User: The target is sulfur reduction protein DsrE from an unclassified Candidatus Bathyarchaeota.
Target sequence: MHFLFIISNPRLLIHLLGIAQASKEREHEVTIFFNEESVKLLLDHSALRGLEADMLACVTACEYSGIQEKDFVDGARMTSLGEVITIMEEADRTLFLG
Starting antibody, heavy-chain and light-chain variable domains, each numbered sequentially: VH: EVQLLESGGGLVQPGGSLRLSCAASGFTFSKYYMSWVRQAPGKGLEWVSAISRRGSLTYYADSVKGRFTISRDNSKNTLYLQMNSLRAEDTAVYYCAKSYGNGTYFDFWGQGTLVTVSS VL: DIQMTQSPSSLSASVGDRVTITCRASQSVYSRLNWYQQKPGKAPKLLIYAADNLQSGVPSRFSGSGSGTDFTLTISSLQPEDFATYYCQQSFNTPWTFGQGTKVEIK

Co-folded model of the target and the binder:
């Protein structure tokens, strides 16, 4: 299965990590879209260590916060809401954190 | 050492079907998104389709949506493209391409297999 | 869809020349722009990823620059093996579109 997590509240990171690990153990695929203040989590290499997921950041939130893609953890990239909607239509489950 | 070998191309009439295969070696196949990219004779490159690491997410160009199906079998290190309702404009060399990580750029390509759609 | 327009469509150059190829996106792709080289009868080869990162094994005479909508591939001193067609490709949004190509020919 493919799960899309949309995280807007960075304080829910612990819950995100727990659910993502459980999904990996069941051989599911995970995409995480970091929105609003949560884009700042992508600058914290230690907080996301060991996370096996496709990590996408809201380009508008990154622009507003002055965050550049080159400063992200490895494997993270910016994208538009259009790609996120496409993923949401194809994913088996979408979970909102925040 | 990364190798991608496409097969299954050939001559087919309009409305026909073909199934392309891409045998992968020299890397951990299940860790990467895979894509098909095509090139009509004398023309440029056109991305066709992509598939996630375990096949749970698929992407298609509008020109092939509903007619082509991308799939993969990670136990066989093989990528597939099922092409149905083929049209003359689908005539191209079809390349298998490996993505880098979760990225959308193609760091290794196969040599391609030719699909010709002609009456 | 994001259209990618390359300039020029073709050029003639001599060995040792500095060659510049440009790529313009119809909207910002930030730094998500890649460059490929293709020789006749061969598969494309990645040269530059994320605007300015040189792929492993690619000679240092190749470089990329730009961000947003305007990007440049530069070959500082053209070599005989560099006569090929060059493609830009945006990797920001699906569909991941390519430019139409720039053919570099011997003068």
């Amino acid at each position: 299965m493919h799960f899309l997590f949309i995280i807007s509240n960075p304080r829910l990171l612990i819950h995100l990590l727990g659910i993502a690990q459980a999904s990996k153990e069941r051989e599911h695929e995970v995409t995480i879209f970091f929105n609003e203040e949560s884009v700042k989590l992508l600058l914290d290499h230690s907080a996301l260590r060991g996370l096996e997921a496709d990590m996408l950041a809201c380009v508008t939130a990154c622009e507003y916060s002055g965050i550049q893609e080159k400063d992200f953890v490895d494997g993270a990239r910016m994208t538009s809401l259009g790609e996120v909607i496409t993923i949401m239509e194809e994913a088996d489950r979408t979970l909102f954190l925040g | 050492e990364v190798q991608l070998l496409e097969s299954g191309g050939g001559l087919v009439q309009p409305g026909g079907s073909l199934r392309l295969s891409c045998a992968a070696s020299g890397f951990t196949f299940s860790k990467y998104y895979m894509s098909w990219v095509r090139q009509a004779p004398g023309k440029g490159l056109e991305w066709v389709s992509a598939i996630s690491r375990r096949g749970s997410l698929t992407y298609y160009a509008d020109s092939v949506k509903g007619r082509f199906t991308i799939s993969r079998d990670n136990s066989k290190n093989t990528l597939y493209l099922q092409m149905n309702s083929l049209r003359a404009e689908d005539t191209a060399v079809y390349y298998c391409a490996k993505s880098y990580g979760n990225g959308t750029y193609f760091d290794f390509w196969g040599q391609g297999t030719l699909v010709t759609v002609s009456s | 869809d994001i259209q990618m327009t390359q300039s020029p469509s073709s050029l003639s150059a001599s060995v040792g020349d500095r060659v510049t190829i440009t790529c313009r996106a119809s909207q910002s792709v930030y730094s998500r722009l890649n460059w490929y080289q293709q020789k006749p009868g061969k598969a494309p080869k990645l040269l530059i990823y994320a605007a300015d990162n040189l792929q492993s094994g690619v000679p240092s005479r190749f470089s990329g620059s730009g961000s947003g909508t305007d990007f440049t591939l530069t070959i500082s001193s053209l070599q005989p093996e560099d006569f090929a067609t060059y493609y830009c490709q945006q990797s920001f949004n699906t569909p991941w579109t390519f430019g139409q190509g720039t053919k570099v020919e011997i003068k």
Every structure and binding outcome here is computed from models, not measured. Step 1 is heavy-chain G55L/light-chain S91G. G55 makes a backbone hydrogen bond to target E29, and S91 only grazes target R77. Is this variant predicted to be a stronger binder than the reference?

Advisor: No, it is predicted to be weaker, so the starting design stays the reference. The model finds no dependable placement for the variant, so its new contacts can't be read. Leucine's bulk may not suit a spot where glycine sits close to the target, but the two edits came together and neither can be blamed alone.

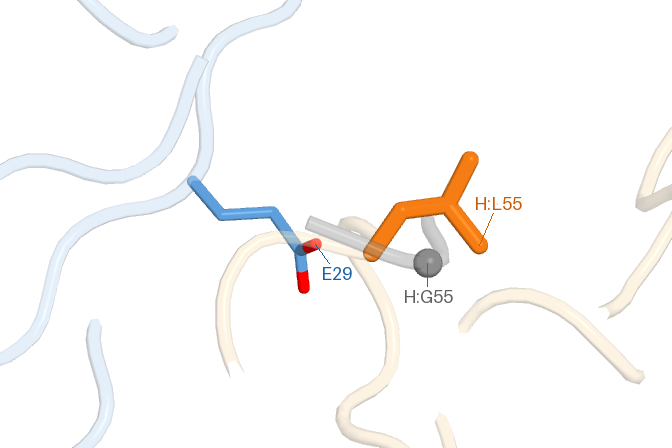
Heavy-chain G55L laid onto the earlier pose near target E29, with the old side chain gray, the new one orange and target residues blue. Only one of the repeated predictions is pictured each time, with dashes for its possible hydrogen bonds; the text follows the consensus of the predictions, so the two can differ.

User: Step 2 is R53Y/T104S, both heavy-chain. R53 forms a salt bridge with target D54 and a backbone hydrogen bond to target E29, while T104 rests on target R77. Is the edit predicted to reduce binding to the target?

Advisor: Yes, it plainly reduces it in the prediction, and the reference is unchanged. Y53 now lies against D54 and hydrogen-bonds to the backbone of target A53, while S104 has no steady contact. The whole pose shifts, and heavy-chain Y33 loses its hold on D54. A likely factor is charge: tyrosine cannot replace arginine's salt bridge to an acidic residue.

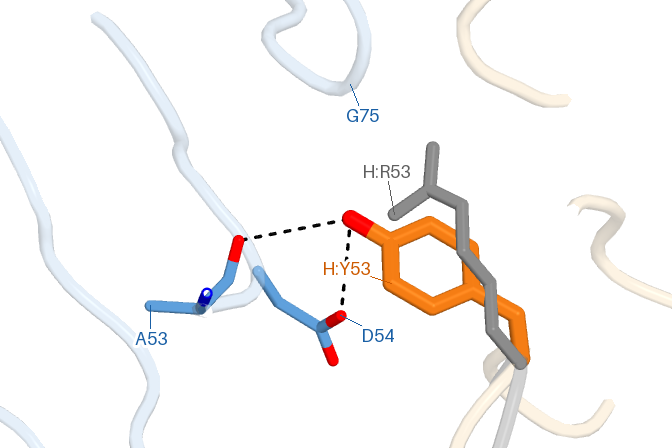
Heavy-chain R53Y, with the old binder laid onto the new pose, beside target A53, D54 and G75.

User: Step 3 is Y33K/N102R, again both heavy-chain. Y33 hydrogen-bonds to target D54 and lies against it. N102 also touches D54 and hydrogen-bonds to the backbone of target G75. Would the variant be expected to bind more or less avidly than the reference?

Advisor: Much less avidly, by prediction, so neither edit is kept. No reliable pose emerges. Two positive charges near D54 might look attractive on paper, so charge alone doesn't explain the result. One inference is that the aromatic ring of Y33 matters as well as its polar group.

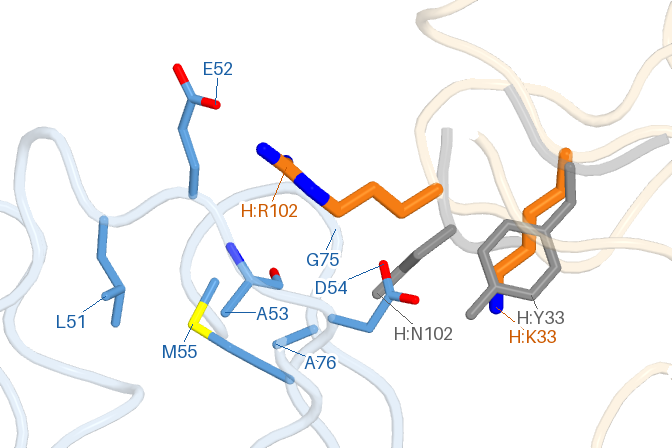
Heavy-chain Y33K and N102R near target D54, G75 and neighboring residues.

User: Step 4 is heavy-chain S56W/light-chain F92Q. S56 touches target H2 and E29, with hydrogen bonds to both, and F92 sits against target V59, T79 and S80. Is this variant a stronger binder than the reference, as modelled?

Advisor: No, it is modelled as much weaker, and the reference stands. The new side chains can't be placed with confidence. Tryptophan is far larger than serine, and glutamine gives up the greasy surface that phenylalanine offers V59. Either change could plausibly hurt, and the pair doesn't say which does.

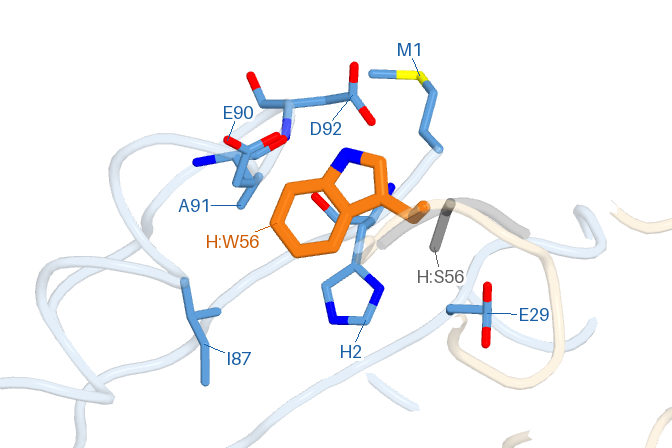
Heavy-chain S56W laid onto the earlier pose, around target M1, H2, E29, I87 and E90.

User: Step 5 is heavy-chain T58L/light-chain Y30F. T58 has only a marginal contact with target E90, and Y30 lies against target V59 and E63. Does the edit reduce predicted binding?

Advisor: Yes, predicted binding drops plainly, and the reference carries on unedited. L58 still only skims E90, and F30 still covers V59 and E63, so the contacts at the edited positions don't explain the loss. What does change is the pose: heavy-chain Y33 leaves D54 for target R77, and heavy-chain S52 trades its hydrogen bond to E29 for one to D54.

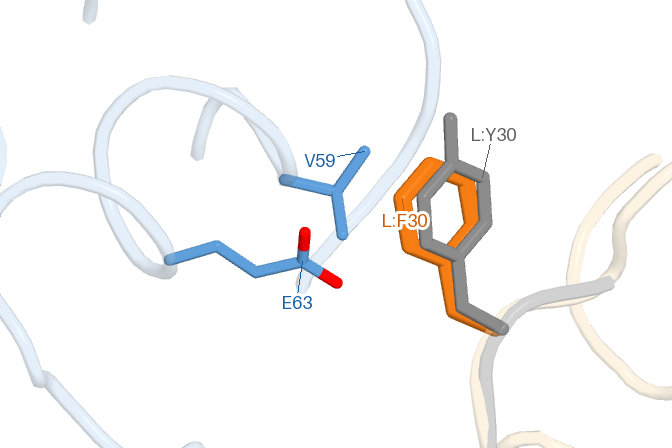
Light-chain Y30F, with the old binder laid onto the new pose, against target V59 and E63.

User: Step 6 is heavy-chain S56H/light-chain R32D. S56 has the H2 and E29 contacts already described. R32 forms a salt bridge with target E69, though it also sits close to the like-charged R77. Is the variant predicted to bind more or less avidly than the reference?

Advisor: Much less avidly, according to the prediction, so both edits are dropped. Again there is no trustworthy pose. The simplest inference concerns charge: aspartate at position 32 would face E69 with a matching negative charge where arginine had an opposite one. The contribution of H56 can't be separated.

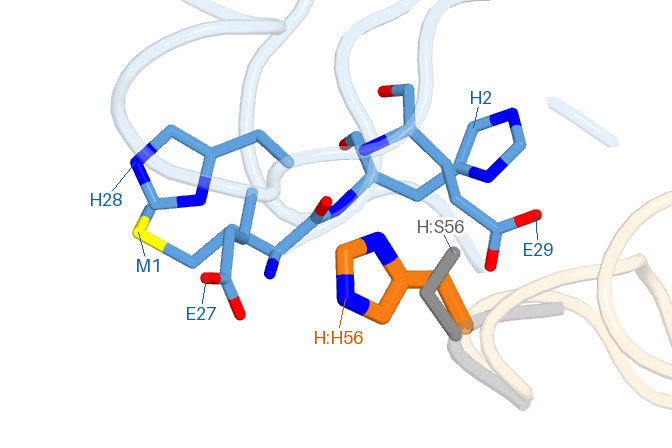
Heavy-chain S56H laid onto the earlier pose, near target M1, H2, E27, H28 and E29.

User: Step 7 is heavy-chain R54G/light-chain W96Y. R54 lies along target E27 and E29 and makes a backbone hydrogen bond to E29. W96 just reaches target E83. Is this variant a stronger binder than the reference in the prediction?

Advisor: Yes, it is predicted to be stronger, and both edits carry forward into a new reference. G54 keeps the backbone hydrogen bond to E29 without the arginine side chain, and Y96 gains a hydrogen bond to E83. Tyrosine's hydroxyl offers a polar partner for that acidic residue, which may help, though the gain belongs to the pair.

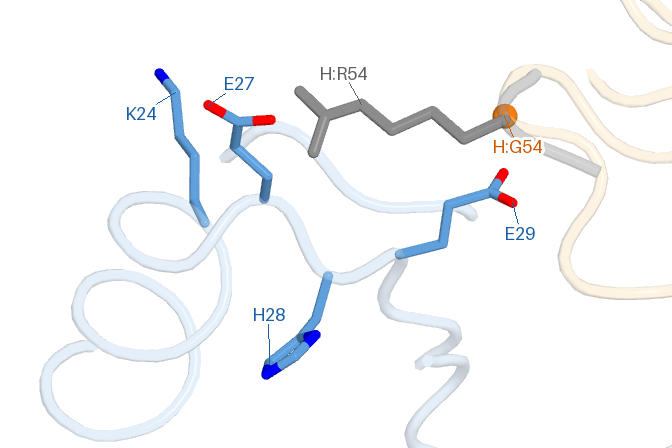
Heavy-chain R54G near target K24, E27, H28 and E29.

User: Step 8 is R53L/G54A, both heavy-chain. R53 still has its salt bridge to D54 and backbone hydrogen bond to E29, and G54 has its own backbone hydrogen bond to E29. Is binding predicted to fall?

Advisor: Yes, it falls plainly in the prediction, so R53 and G54 stay. L53 moves onto target G75, and the backbone of A54 now bonds to D54 rather than E29. The pose shifts, costing Y33 its D54 contacts, although heavy-chain Y59 gains contact with E83. As with R53Y, the arginine's charge opposite D54 is gone, a probable part of the loss.

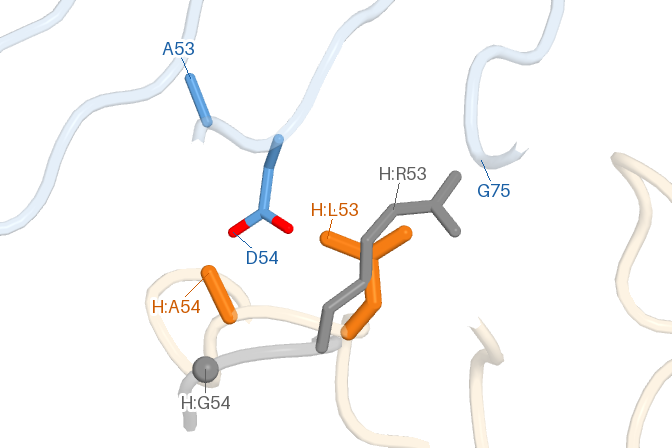
Heavy-chain R53L and G54A, with the old binder laid onto the new pose, near target A53, D54 and G75.

User: Step 9 is S56T/Y59F, both heavy-chain. S56 hydrogen-bonds to H2 and E29 and rests on H2, while Y59 lightly meets target T86 and I87. Should the variant bind more or less avidly than the reference, by prediction?

Advisor: More avidly, by prediction, and both edits join the reference. T56 keeps the hydrogen bonds and also reaches target M1. F59 settles firmly against T86 and I87, and heavy-chain L57 gains contact with I87. The extra nonpolar surface probably helps, but the model doesn't divide the credit.

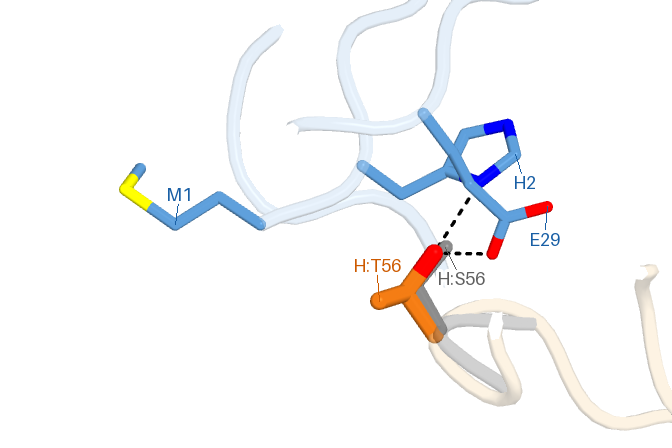
Heavy-chain S56T beside target M1, H2 and E29.

User: Step 10 is heavy-chain Y33F/light-chain Y96F. Y33 hydrogen-bonds to D54 and lies against it, and Y96 hydrogen-bonds to E83. Is this a stronger predicted binder than the reference?

Advisor: No, it is predicted to be much weaker, and both tyrosines remain. The model gives no dependable pose. Each edit removes a hydroxyl from a side chain that hydrogen-bonds to an acidic target residue, so lost polar contact is the likely reason, with the two sites' shares unknown.

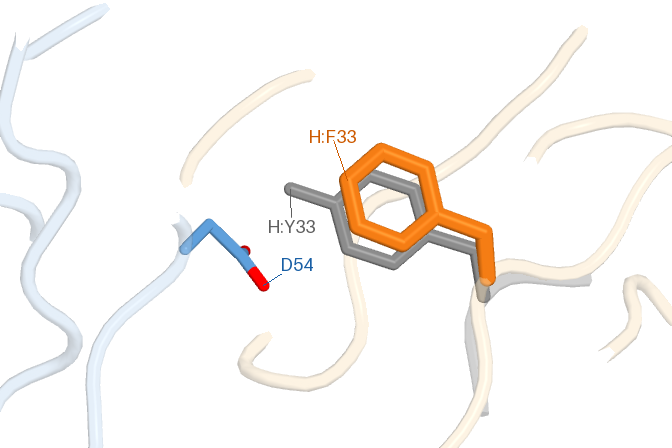
Heavy-chain Y33F laid onto the earlier pose, next to target D54.

User: Step 11 is L57M/T58W, both heavy-chain. L57 covers target H2, I87 and E90, and T58 has slight contact with E90. Does this reduce binding in the model?

Advisor: Yes, the model predicts plainly reduced binding, and the reference holds. M57 covers the same three residues, and W58 gets no better grip on E90. The one listed loss is the backbone hydrogen bond from heavy-chain G55 to E29. That may contribute, but the contacts don't fully account for the drop.

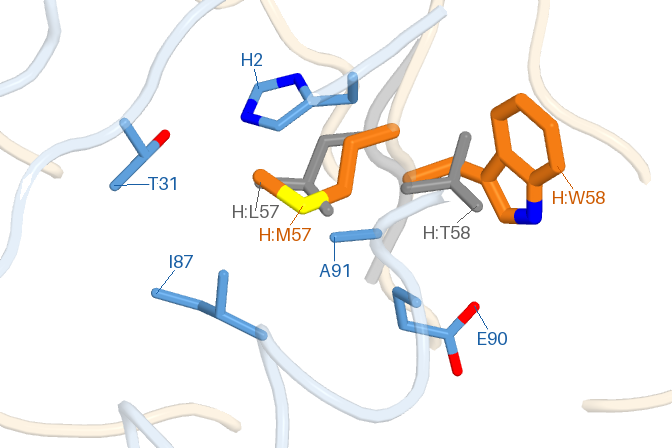
Heavy-chain L57M and T58W near target H2, T31, I87, E90 and A91.

User: Step 12 is heavy-chain T104E/light-chain Y30R. T104 now only brushes R77, while Y30 lies on V59 and E63 and hydrogen-bonds to E63. Is the variant expected to bind more or less avidly than the reference?

Advisor: Much less avidly, in the prediction, so neither edit is kept. No pose can be trusted. Both edits put a charge near an opposite one on the target, so simple attraction would have suggested otherwise. Losing tyrosine's aromatic surface over V59 is a possible cause.

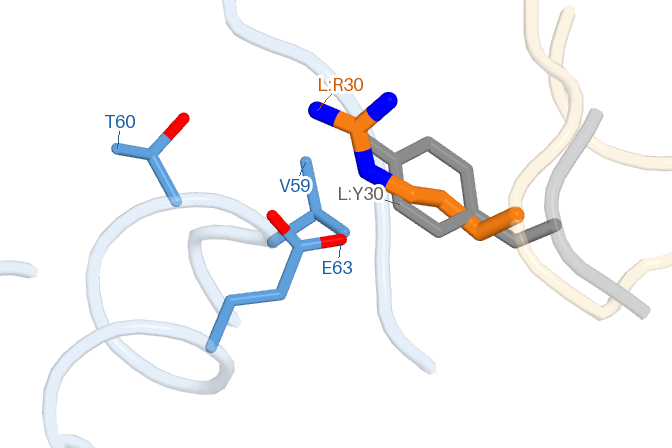
Light-chain Y30R near target V59, T60 and E63.

User: Step 13 is heavy-chain F59T/light-chain F92Y. F59 rests on T86 and I87, and F92 on V59, T79 and S80. Is this variant predicted to be stronger than the reference?

Advisor: No, it is predicted to be plainly weaker, and the reference is kept. T59 has only a faint contact with T86, and Y92 keeps T79 and S80 but loses V59. Light-chain N93 swaps a hydrogen bond to T79 for one to the backbone of E83. Both edits add polarity where nonpolar surface was in contact, a reasonable explanation for the loss.

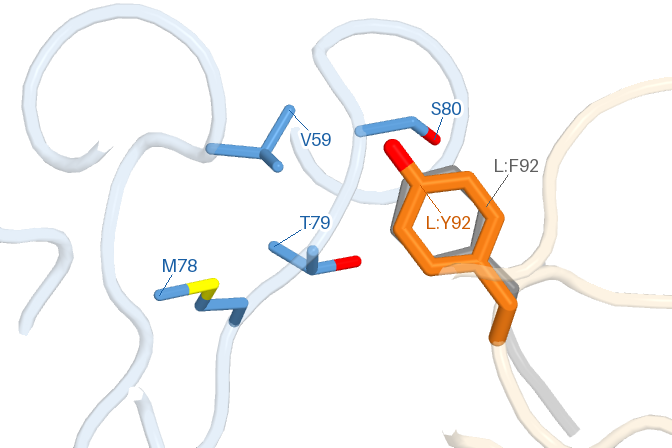
Light-chain F92Y near target V59, M78, T79 and S80.

User: Step 14 is G54K/L57F, both heavy-chain. G54 offers its backbone hydrogen bond to E29, and L57 covers H2, I87 and E90. Does the edit reduce predicted binding?

Advisor: Yes, it reduces it greatly in the prediction, so G54 and L57 stay. K54 actually gains a salt bridge to E27, and F57 touches the same residues as leucine did. Meanwhile heavy-chain T56 loses its contacts with H2. The new salt bridge evidently doesn't compensate in the model; bulk at one or both positions may disturb the neighboring T56.

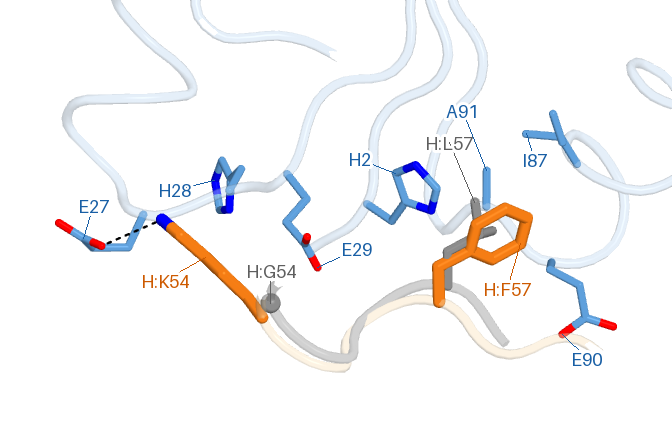
Heavy-chain G54K and L57F around target H2, E27, E29, I87 and E90.

User: Step 15 is F92L/T94V, both light-chain. F92 sits on V59, T79 and S80, and T94 makes passing contact with E83 and T86. Is the variant predicted to bind more or less avidly than the reference?

Advisor: More avidly, by prediction, and both edits enter the reference. L92 keeps all three contacts and adds a backbone hydrogen bond to T79. V94 lies against E83 and T86, with a backbone hydrogen bond to E83. N93 also moves onto E83, while Y30 gives up its hydrogen bond to E63. Closer contact along this loop is the probable benefit, shared between the edits.

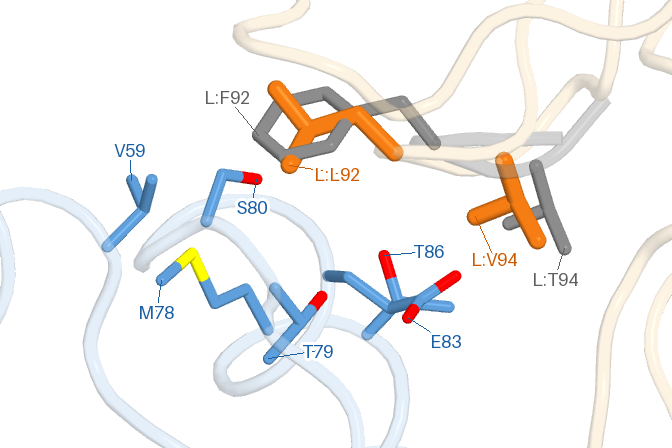
Light-chain F92L and T94V near target V59, T79, S80, E83 and T86.

User: Step 16 is L57Q/N102Q, both heavy-chain. L57 covers H2, I87 and E90. N102 hydrogen-bonds to the backbone of G75, and its own backbone bonds to R77. Is this a stronger binder than the reference, as predicted?

Advisor: No, the prediction is much weaker, and the reference stays. Q57 loses E90, and Q102 touches G75 and R77 without the earlier hydrogen bonds. Backbone bonds from R53 and G55 to E29 disappear too. Polar glutamine is probably a poor substitute for leucine beside I87, though N102Q may share the blame.

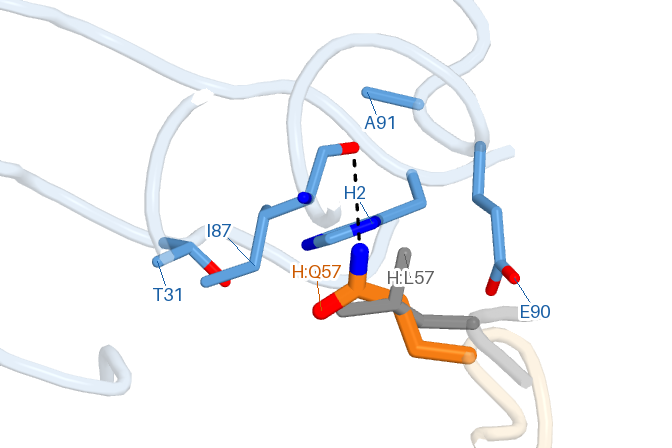
Heavy-chain L57Q near target H2, T31, I87, E90 and A91.

User: Step 17 is heavy-chain G54I/light-chain L92F. G54 has its backbone hydrogen bond to E29, and L92 has V59, T79 and S80 plus a backbone bond to T79. Is binding predicted to drop?

Advisor: Yes, a plain drop is predicted, and neither edit is adopted. I54 keeps the backbone bond and adds side-chain contact with E29, while F92 retains every contact L92 had. Y30 even regains its bond to E63, but G55 loses its own to E29. Isoleucine's bulk beside G55 may be responsible, though that is only an inference.

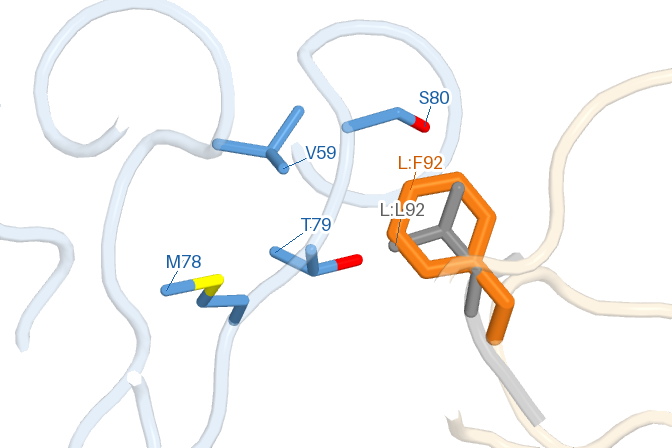
Light-chain L92F near target V59, M78, T79 and S80.

User: Which design is best overall, and what does this target want from a binder?

Advisor: The best is the step 15 design, which carries heavy-chain R54G/S56T/Y59F and light-chain F92L/T94V/W96Y. It is predicted to bind much more strongly than the start, with a confidently modelled interface.
Best design: VH: EVQLLESGGGLVQPGGSLRLSCAASGFTFSKYYMSWVRQAPGKGLEWVSAISRGGTLTFYADSVKGRFTISRDNSKNTLYLQMNSLRAEDTAVYYCAKSYGNGTYFDFWGQGTLVTVSS VL: DIQMTQSPSSLSASVGDRVTITCRASQSVYSRLNWYQQKPGKAPKLLIYAADNLQSGVPSRFSGSGSGTDFTLTISSLQPEDFATYYCQQSLNVPYTFGQGTKVEIK

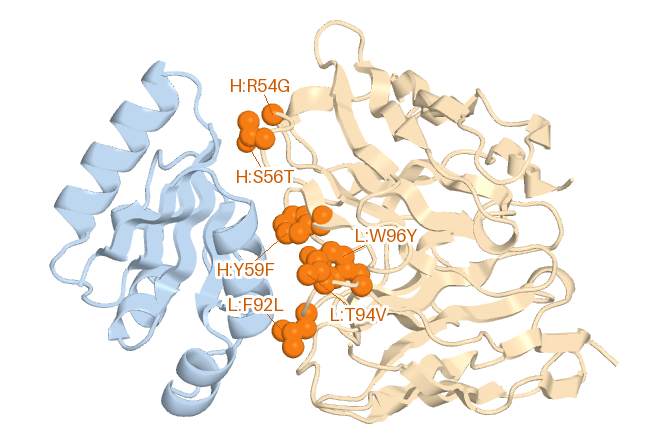
The whole complex, target pale blue and binder pale orange, with side chains that differ from the start as orange spheres.

Every edit was tested in a pair, so these lessons are what the predictions favor, not isolated effects.

On the heavy chain, they favor tyrosine at 33, with both ring and hydroxyl, and arginine at 53, both facing acidic D54. Glycine suits 54 and 55, where backbone bonds reach E29; larger side chains there came only in weaker variants, even when lysine found a salt bridge. At 56, small threonine fits H2 and M1, while tryptophan and histidine fared badly. Leucine at 57 and phenylalanine at 59 supply nonpolar surface near I87. Asparagine at 102 is worth keeping for G75 and R77.

On the light chain, tyrosine at 30 covers V59, and arginine at 32 answers E69. Position 92 wants a nonpolar side chain: leucine is in the best design, and glutamine and tyrosine appeared only in weaker ones. Valine at 94 and tyrosine at 96 engage E83.

Avoid bulk in the 54–56 turn, polar replacements at nonpolar contacts, and the assumption that an added opposite charge will pay for lost shape.